# Design review: a minibinder against an ester cyclase

The target is an ester cyclase from Alphaproteobacteria.

Target sequence: MSAEAAKAVVRRFYTELFRDLALAEECISPDYVDHNNADAGHGPNVLRSHVAALLHTFPDFTIETEDILAEGDRVVTRVSGRGTHAGTWMQIEPTGSVIHVKGINIDRVSNWRIVEHWGEADTVGMLIQMGVAPFSGRAIGEPPTPW

Starting binder: GFEDELKDFKYNNRVGSLASLGYYIFKVYLKKSDDDDDDDDDDELSDEEKFLVKLLKKVKNGELNEREFLRSLKKYLRKKGIDTKVLDILFFFI

Co-folded model of the target and the binder:
Amino acid sequence: MSAEAAKAVVRRFYTELFRDLALAEECISPDYVDHNNADAGHGPNVLRSHVAALLHTFPDFTIETEDILAEGDRVVTRVSGRGTHAGTWMQIEPTGSVIHVKGINIDRVSNWRIVEHWGEADTVGMLIQMGVAPFSGRAIGEPPTPW
Amino acid sequence: GFEDELKDFKYNNRVGSLASLGYYIFKVYLKKSDDDDDDDDDDELSDEEKFLVKLLKKVKNGELNEREFLRSLKKYLRKKGIDTKVLDILFFFI
Repeated sequence: MSAEAAKAVVRRFYTELFRDLALAEECISPDYVDHNNADAGHGPNVLRSHVAALLHTFPDFTIETEDILAEGDRVVTRVSGRGTHAGTWMQIEPTGSVIHVKGINIDRVSNWRIVEHWGEADTVGMLIQMGVAPFSGRAIGEPPTPW
Repeated sequence: GFEDELKDFKYNNRVGSLASLGYYIFKVYLKKSDDDDDDDDDDELSDEEKFLVKLLKKVKNGELNEREFLRSLKKYLRKKGIDTKVLDILFFFI
């Protein structure tokens, strides 16, 4: 499979991931493995809990592909994610903040489907934008001590 | 105590945010074991609290980066039998 065909598969996957999960799942193998998630199984089930959690917290979450490169059967994608913190997360009330998160993914493509995934993102930057302030003696979301 | 140890990490906005996350997780999802309720519960850190403080110190000292911290924390929680699905949004791009 050509590098251009591999890029097309991965581009379609990220385009559909938060728009139509069933279409995004067509882009992945039944044997799909996410190497960054130790509690995941394989195949489409790996995606469902991740996407559900993100859309619960950020109902408008989207991903844009900023760059897409391929060598052999591996596609590297530089992505930008955006969402509004409008859902409760870890029992923390939504802040209404718009968050921006950047990441780089590597996806291996075989037989017109993604079979493996590695990714890195600025997760701490996301936490800060969601209102996870430096620890000051109280839990996230607790009112300040009146004294 | 635990809160006093965690306040030491506010020197850096990012590490302080990790401390806040850890504190919240431990207060909401990890409760002190019922078999430890007779201990000196005000002064001594639990094994879990010691783990978090040690991990944050490693980030402060440059022994771990932020991603290594988060992966280590998730792995620890899984070993404790905690369902880490609530943390999945932290690892979607990792």

All structures and all changes in binding described here are computed, and no measurement has confirmed them.

## 1. E3I

Mutant E3I; target binding is predicted to be preserved, with no clear gain or loss. The incumbent, here the starting design, stays as it is.

Binder residue 3 sits in helix 1, where E3 lies against target F135. I3 rests on the same phenylalanine. Elsewhere, binder F92 gains a backbone hydrogen bond to target H50, while L90 loses one to T123 and R78 loses its packing on D39. Isoleucine suits an aromatic neighbor in principle, but since E3 already covers F135, the swap probably adds little.

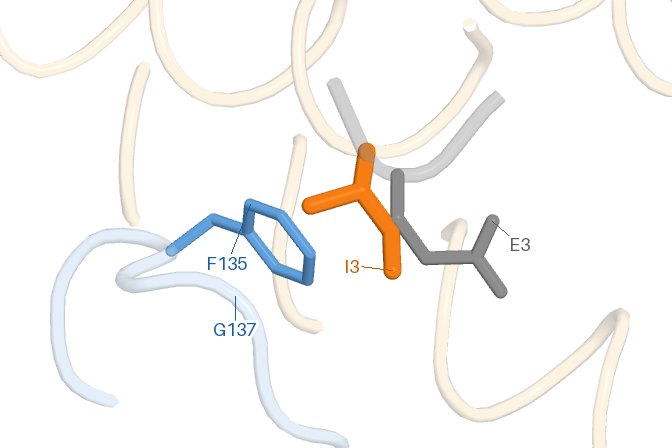
Close-up of E3I near target F135 and G137, with the old side chain gray, the new one orange and the target's residues blue. The close-ups each come from a single predicted structure, whose polar contacts are dashed; a bond that most other predictions lack is treated as absent in the text.

## 2. Y24I/F92D

Applied to the incumbent, Y24I/F92D is predicted to disfavor binding, by a large margin. Neither mutation is kept.

In the incumbent, Y24 (helix 2) packs on target M90, I92 and I140, and its side chain hydrogen-bonds to the backbone of M90. F92, in the C-terminal loop, packs on H50 and L54. The variant has no reliable modelled placement, so its new contacts cannot be read. Isoleucine cannot replace the tyrosine's side-chain hydrogen bond, and aspartate gives up an aromatic surface; either loss may contribute, but the pair does not separate them.

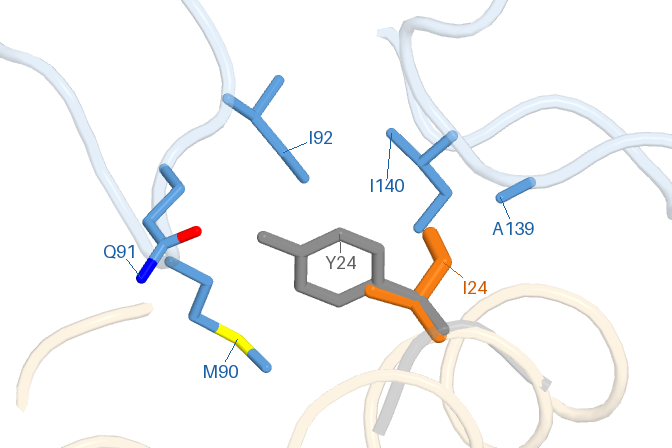
Close-up of Y24I, laid onto the earlier design's pose, near target M90, Q91, I92, A139 and I140.

## 3. N12D/S20I

The short version for N12D/S20I: likely much worse binding. The incumbent is unchanged.

N12, in the loop before helix 2, has no lasting contact with the target. S20, within that helix, packs on target F135 and I140, and its side chain hydrogen-bonds to the backbone of A133 and F135. The variant's pose is too uncertain to show what replaces this. Isoleucine has no polar group to keep those bonds, which may explain the drop, though N12D was changed at the same time and cannot be excluded.

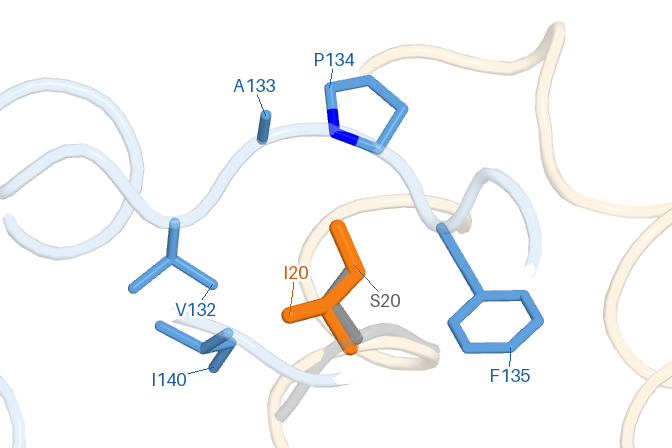
Close-up of S20I, laid onto the earlier design's pose, near target V132, A133, P134, F135 and I140.

## 4. D88N/L90F

Mutant D88N/L90F; target binding is predicted to be strongly diminished. Both mutations are dropped.

The two positions lie close together in helix 5. D88 packs on target H50. L90 fits against W89, T123 and L127, and its backbone hydrogen-bonds to T123. No dependable pose emerges for the variant. One possible reason is size: phenylalanine is bulkier than the leucine it replaces in a spot already lined by three target side chains. D88N also removes a negative charge, and the result does not apportion blame.

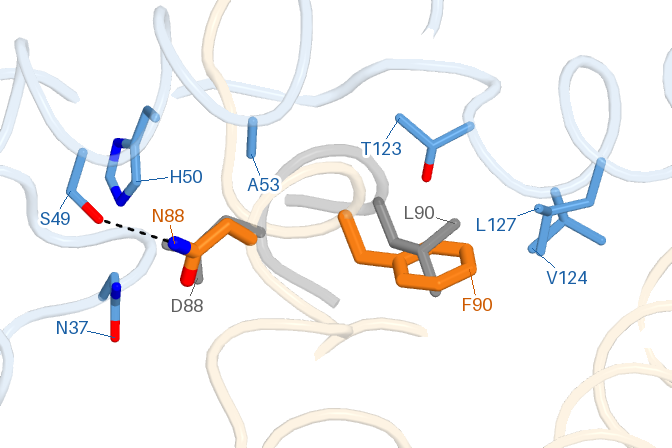
Close-up of D88N/L90F near target N37, S49, H50, A53, T123, V124 and L127.

## 5. S17A

Applied to the incumbent, S17A is predicted to favor binding. It is carried forward, and the design with A17 becomes the incumbent.

S17 sits in helix 2, packing on target V132 and hydrogen-bonding through its side chain to that residue's backbone. A17 gives up that bond and packs on I128 instead. There are other costs: K7 loses S136, N13 loses P134, and G16 loses a backbone hydrogen bond to F135. Y29 gains contact with Q91. The likeliest reason for the gain is that a small nonpolar side chain suits the greasy I128 better than a hydroxyl does.

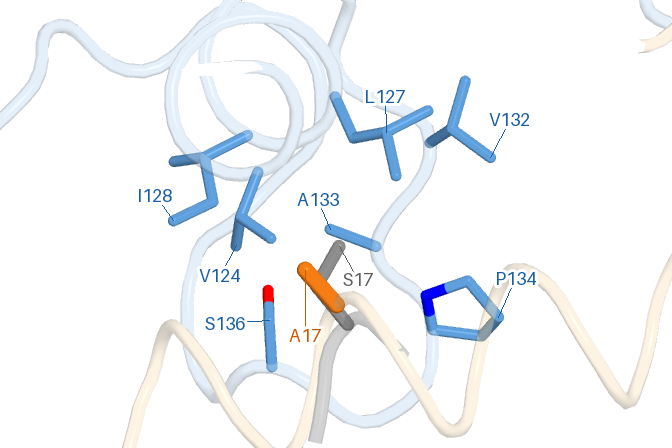
Close-up of S17A near target V124, L127, I128, V132, A133, P134 and S136.

## 6. E66K/D88Y

The short version for E66K/D88Y: likely much worse binding. The incumbent keeps E66 and D88.

E66, in helix 4, packs on target V124 with its negative charge uncomfortably near that of D122. D88, in helix 5, makes only marginal contact with N37 and H50. On charge alone, lysine facing D122 looks attractive, yet the variant loses any trustworthy placement. The contacts do not explain why, and D88Y, which brings in a much larger side chain, may be responsible for some or all of the fall.

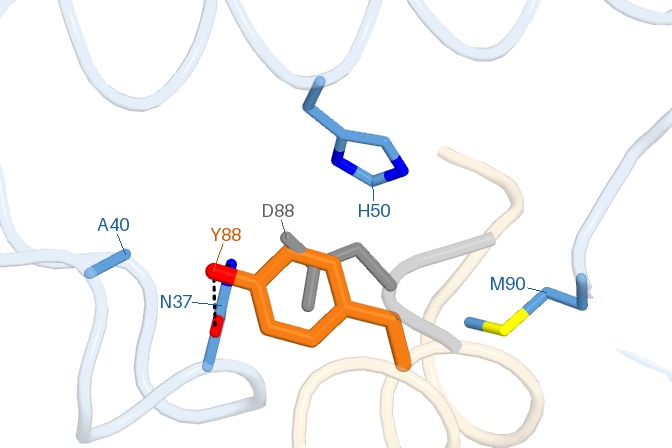
Close-up of D88Y near target N37, A40, H50 and M90.

## 7. V86L/I94R

Mutant V86L/I94R; target binding is predicted to be greatly diminished. Neither mutation goes forward.

V86, in helix 5, packs on target M90 and hydrogen-bonds to W89 through its backbone. L86 keeps the backbone bond but loses M90. In the C-terminal loop, I94 packs on V101, whereas R94 reaches a different polar group: it forms a salt bridge with D34 and hydrogen bonds to Y32 and H117. On paper that is a rich set of new contacts, so they do not explain the result. It is a useful warning that added polar bonds need not mean stronger predicted binding.

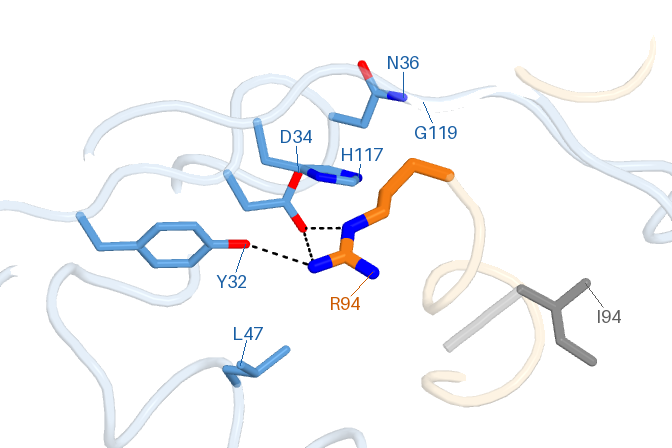
Close-up of I94R, with the old binder laid onto the new pose, near target Y32, D34, N36, L47, H117 and G119.

## 8. V86E

Applied to the incumbent, V86E is predicted to disfavor binding, again by a large margin. V86 stays.

The contacts suggest otherwise. E86 retains the valine's backbone hydrogen bond to target W89 and its packing on M90, and its side chain adds a hydrogen bond to the backbone of M90. Binder V28 also picks up Q91. Nothing in this list accounts for the loss; a cost outside the visible contacts, such as placing a charge beside largely nonpolar neighbors, is possible but unproven.

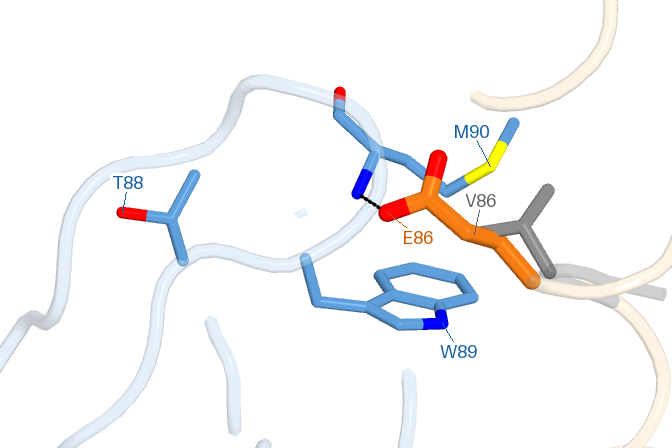
Close-up of V86E near target T88, W89 and M90.

## 9. E66Y

The short version for E66Y: likely much worse binding. The incumbent retains E66.

This time the helix 4 position changes alone. E66 packs on target V124 despite its proximity to the like-charged D122. Y66 removes the charge clash but only grazes E120, A121 and T123. The weaker hold on this patch is the most visible difference, and may be part of the reason. Relieving the repulsion evidently does not compensate.

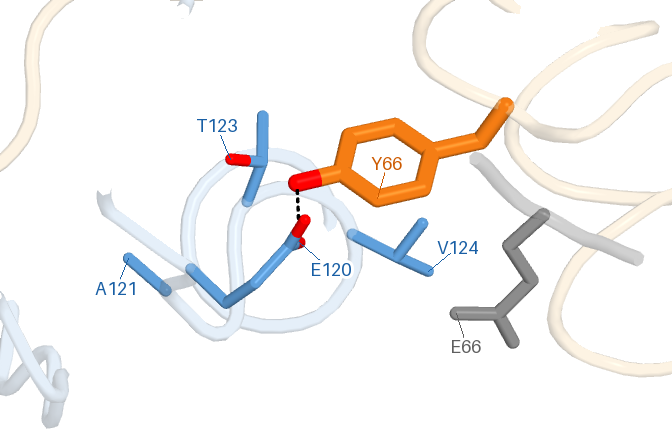
Close-up of E66Y near target E120, A121, T123 and V124.

## 10. K32Y

Mutant K32Y; target binding is predicted to be strongly diminished. K32 is kept.

K32 lies in the loop after helix 2 and has only a slight contact with target Q91. Tyrosine could in principle offer Q91 a broader surface, but the variant yields no pose firm enough to show whether it does. Such a small starting contact cannot explain so large a drop, and the cause remains open.

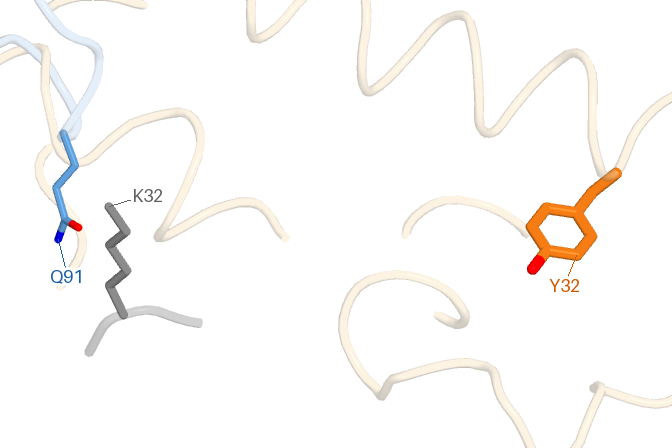
Close-up of K32Y, laid onto the earlier design's pose, near target Q91.

## 11. A19S/Y29G

Applied to the incumbent, A19S/Y29G is predicted to disfavor binding severely. Both original residues remain.

Both positions are in helix 2. A19 lightly touches target F135, and S19 has no lasting contact. Y29 packs on M90 and Q91, and G29 has no side chain with which to do so. Binder V28 takes up Q91, and F93 gains L17 and a backbone hydrogen bond to N105, but K7 loses F135. Losing the aromatic ring over M90 is the plausible main cost, though A19S is not ruled out.

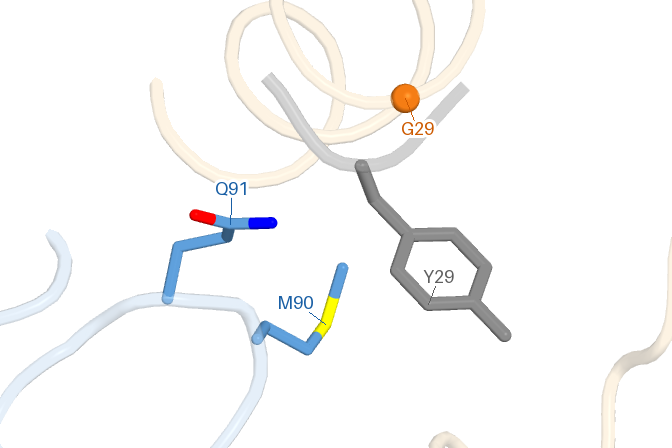
Close-up of Y29G near target M90 and Q91.

## 12. E66L

The short version for E66L: likely much worse binding. E66 survives another single change.

Leucine should be comfortable against target V124 and carries no charge to repel D122, so simple chemistry would recommend it. The variant nevertheless lacks a convincing pose, and the known contacts do not say why. The predictions value glutamate here for something its contacts do not reveal.

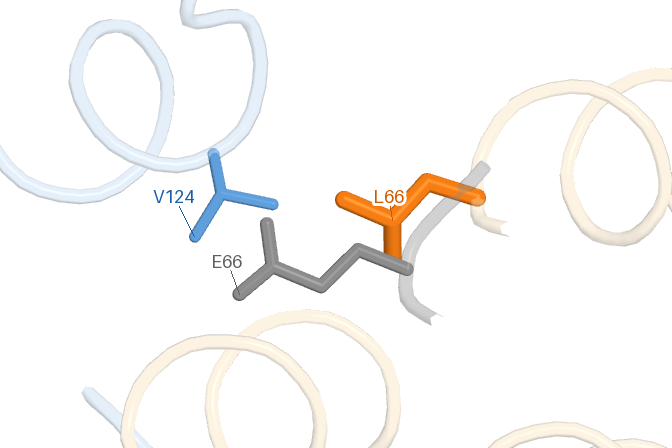
Close-up of E66L near target V124.

## 13. Y29H

Mutant Y29H; target binding is predicted to be diminished, plainly but less drastically than with A19S/Y29G. Y29 stays.

H29 still packs on target M90 but no longer on Q91. Binder R78 gains packing on D39, which does not make up the difference. Histidine is aromatic but smaller than tyrosine, so it probably covers less of this patch.

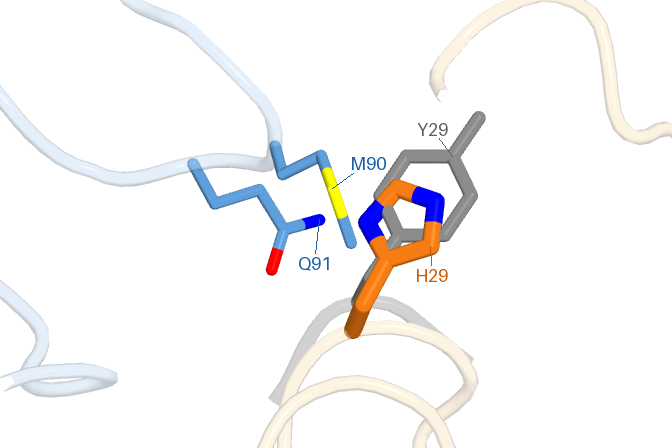
Close-up of Y29H near target M90 and Q91.

## 14. G16L/K74S

Applied to the incumbent, G16L/K74S is predicted to disfavor binding by a wide margin. Neither mutation is kept.

G16, in helix 2, brushes target F135 and S136; L16 packs on S136. K74, in helix 4, hydrogen-bonds to N37, while S74 touches nothing consistently. Binder F2 gains F135 as K7 loses it. The shorter serine probably cannot reach N37, a likely cost, but the bulk added at position 16 could matter as much.

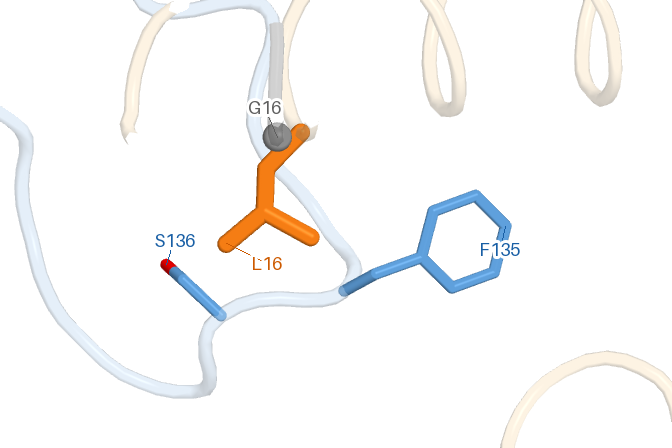
Close-up of G16L near target F135 and S136.

## 15. N13E/V86E

The short version for N13E/V86E: likely better binding. Both mutations are carried forward, and the incumbent now has A17, E13 and E86.

N13, in helix 2, only skims target I128, S136 and G137; E13 packs on I128. E86 behaves as it does alone, keeping the backbone bond to W89 and the packing on M90 while its side chain bonds to the M90 backbone. Y29 loses Q91. Since V86E alone is predicted to be far worse on the same incumbent, it cannot explain the gain by itself. N13E appears to matter, alone or in combination, but it is never tested separately.

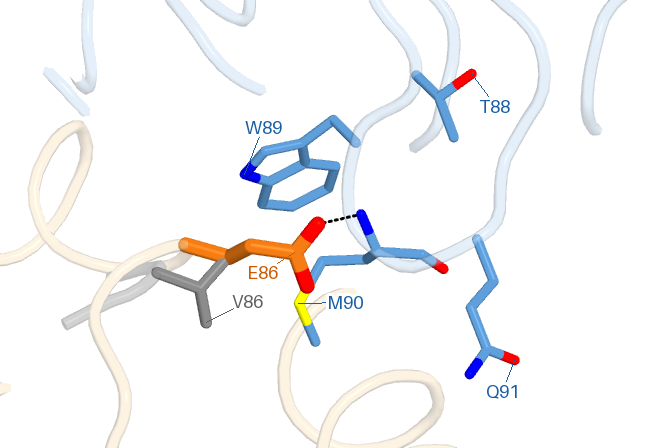
Close-up of V86E near target T88, W89, M90 and Q91.

## 16. E66Y/L70N

Mutant E66Y/L70N; target binding is predicted to be greatly diminished. The incumbent is unchanged.

Both residues are in helix 4. Y66 now packs on target V124, as E66 does, while L70's light touch on T123 and V124 vanishes with N70. D88 gains a hydrogen bond to N37, and I89 loses T57. Polar asparagine is a poor match for V124, which may add to the loss, but E66Y is also unfavorable alone on the earlier incumbent.

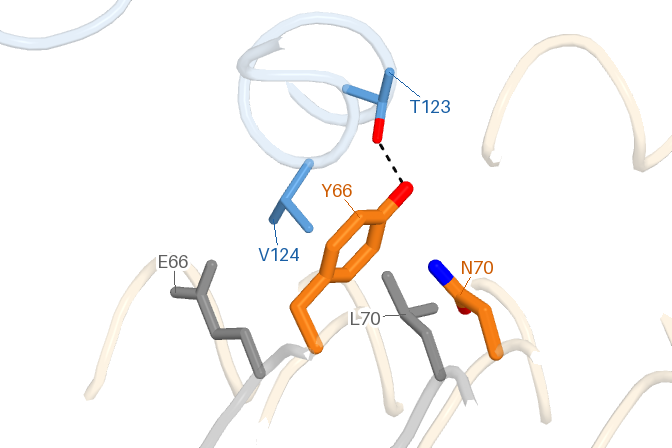
Close-up of E66Y/L70N near target T123 and V124.

## 17. Y24I/F92D

Applied to the incumbent, Y24I/F92D is predicted to favor binding. Both mutations are carried forward, joining A17, E13 and E86.

This is the pair from variant 2, now in a changed background. Here Y24 packs on target I92, P134 and I140, with a side-chain hydrogen bond to the backbone of V132; I24 packs on M90 and I92. F92 packs on H50, whereas D92 packs on N36 and N37 and forms a backbone hydrogen bond to H50. E86 also gains W89. Nonpolar I24 against I92, and polar D92 beside two asparagines, are sensible matches, but the earlier failure implies that they depend on the surrounding changes.

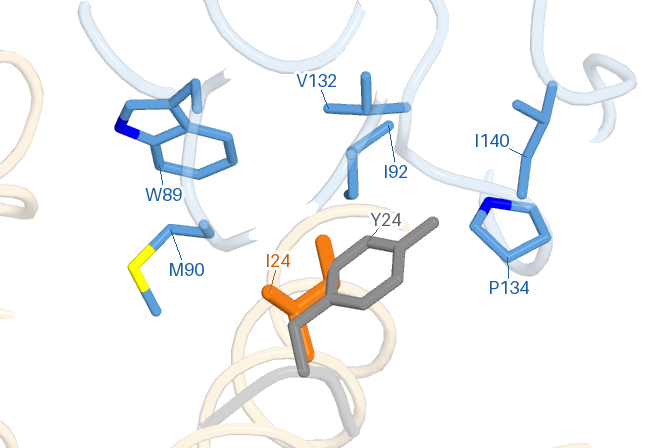
Close-up of Y24I near target W89, M90, I92, V132, P134 and I140.

## 18. S20N/E86V

The short version for S20N/E86V: likely worse binding. S20 and E86 stay.

S20 packs on target A133 and its side chain bonds to the F135 backbone; N20 shifts to the V132 backbone and packs on P134 and F135. V86 keeps the backbone bond to W89 but loses the side-chain bond to M90's backbone. E13 also loses its salt bridge with R138. Fewer polar links may explain the decline, though the two mutations are not separated.

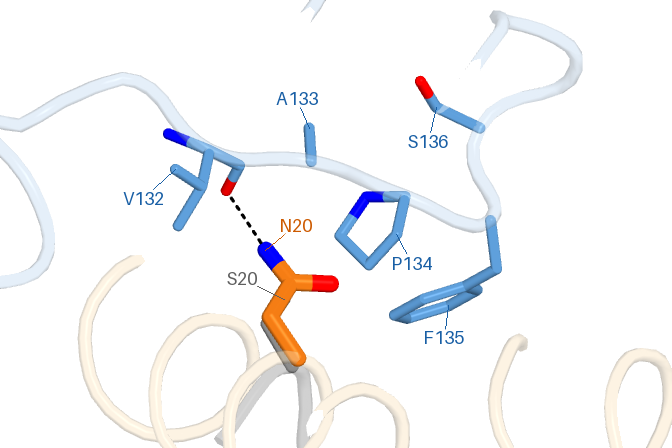
Close-up of S20N near target V132, A133, P134, F135 and S136.

## The resulting design

The overall best is the incumbent after variant 17, carrying N13E, S17A, Y24I, V86E and F92D. Its predicted binding is far better than the starting design's.

Final binder: GFEDELKDFKYNERVGALASLGYIIFKVYLKKSDDDDDDDDDDELSDEEKFLVKLLKKVKNGELNEREFLRSLKKYLRKKGIDTKELDILFDFI

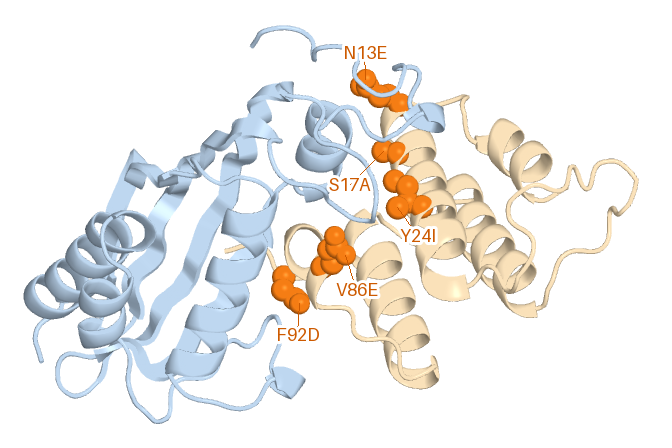
The whole final complex, with the target pale blue, the binder pale orange and the side chains that differ from the start shown as orange spheres.

## What this target wants from a binder

The predictions favor a helix 2 that is small and nonpolar at position 17, against target I128, and aromatic at position 29, over M90, where tyrosine outperforms histidine. Serine at position 20 is worth keeping: both replacements fare worse, though each comes with a second mutation. Glutamate at 13 can pair with target R138, and isoleucine at 24 can cover M90 and I92, but support for both comes only from combinations.

In helix 4, E66 should stay. Lysine, tyrosine and leucine all lose heavily, even though the contacts offer no clear reason. K74 reaches N37 and is best left alone until tested singly. R14, R67 and R78 form modelled salt bridges with D122, E120 and D39; none is mutated here, so their importance is inferred from contacts alone.

In helix 5, leucine at 90 fills a nonpolar site around W89 and L127, and a larger phenylalanine there is a risk. Glutamate at 86 and aspartate at 92 are favored only in the right background, so both should be tested alongside their partner mutations. The predictions advise against trusting an extra hydrogen bond or salt bridge by itself, and against judging a mutation from one background.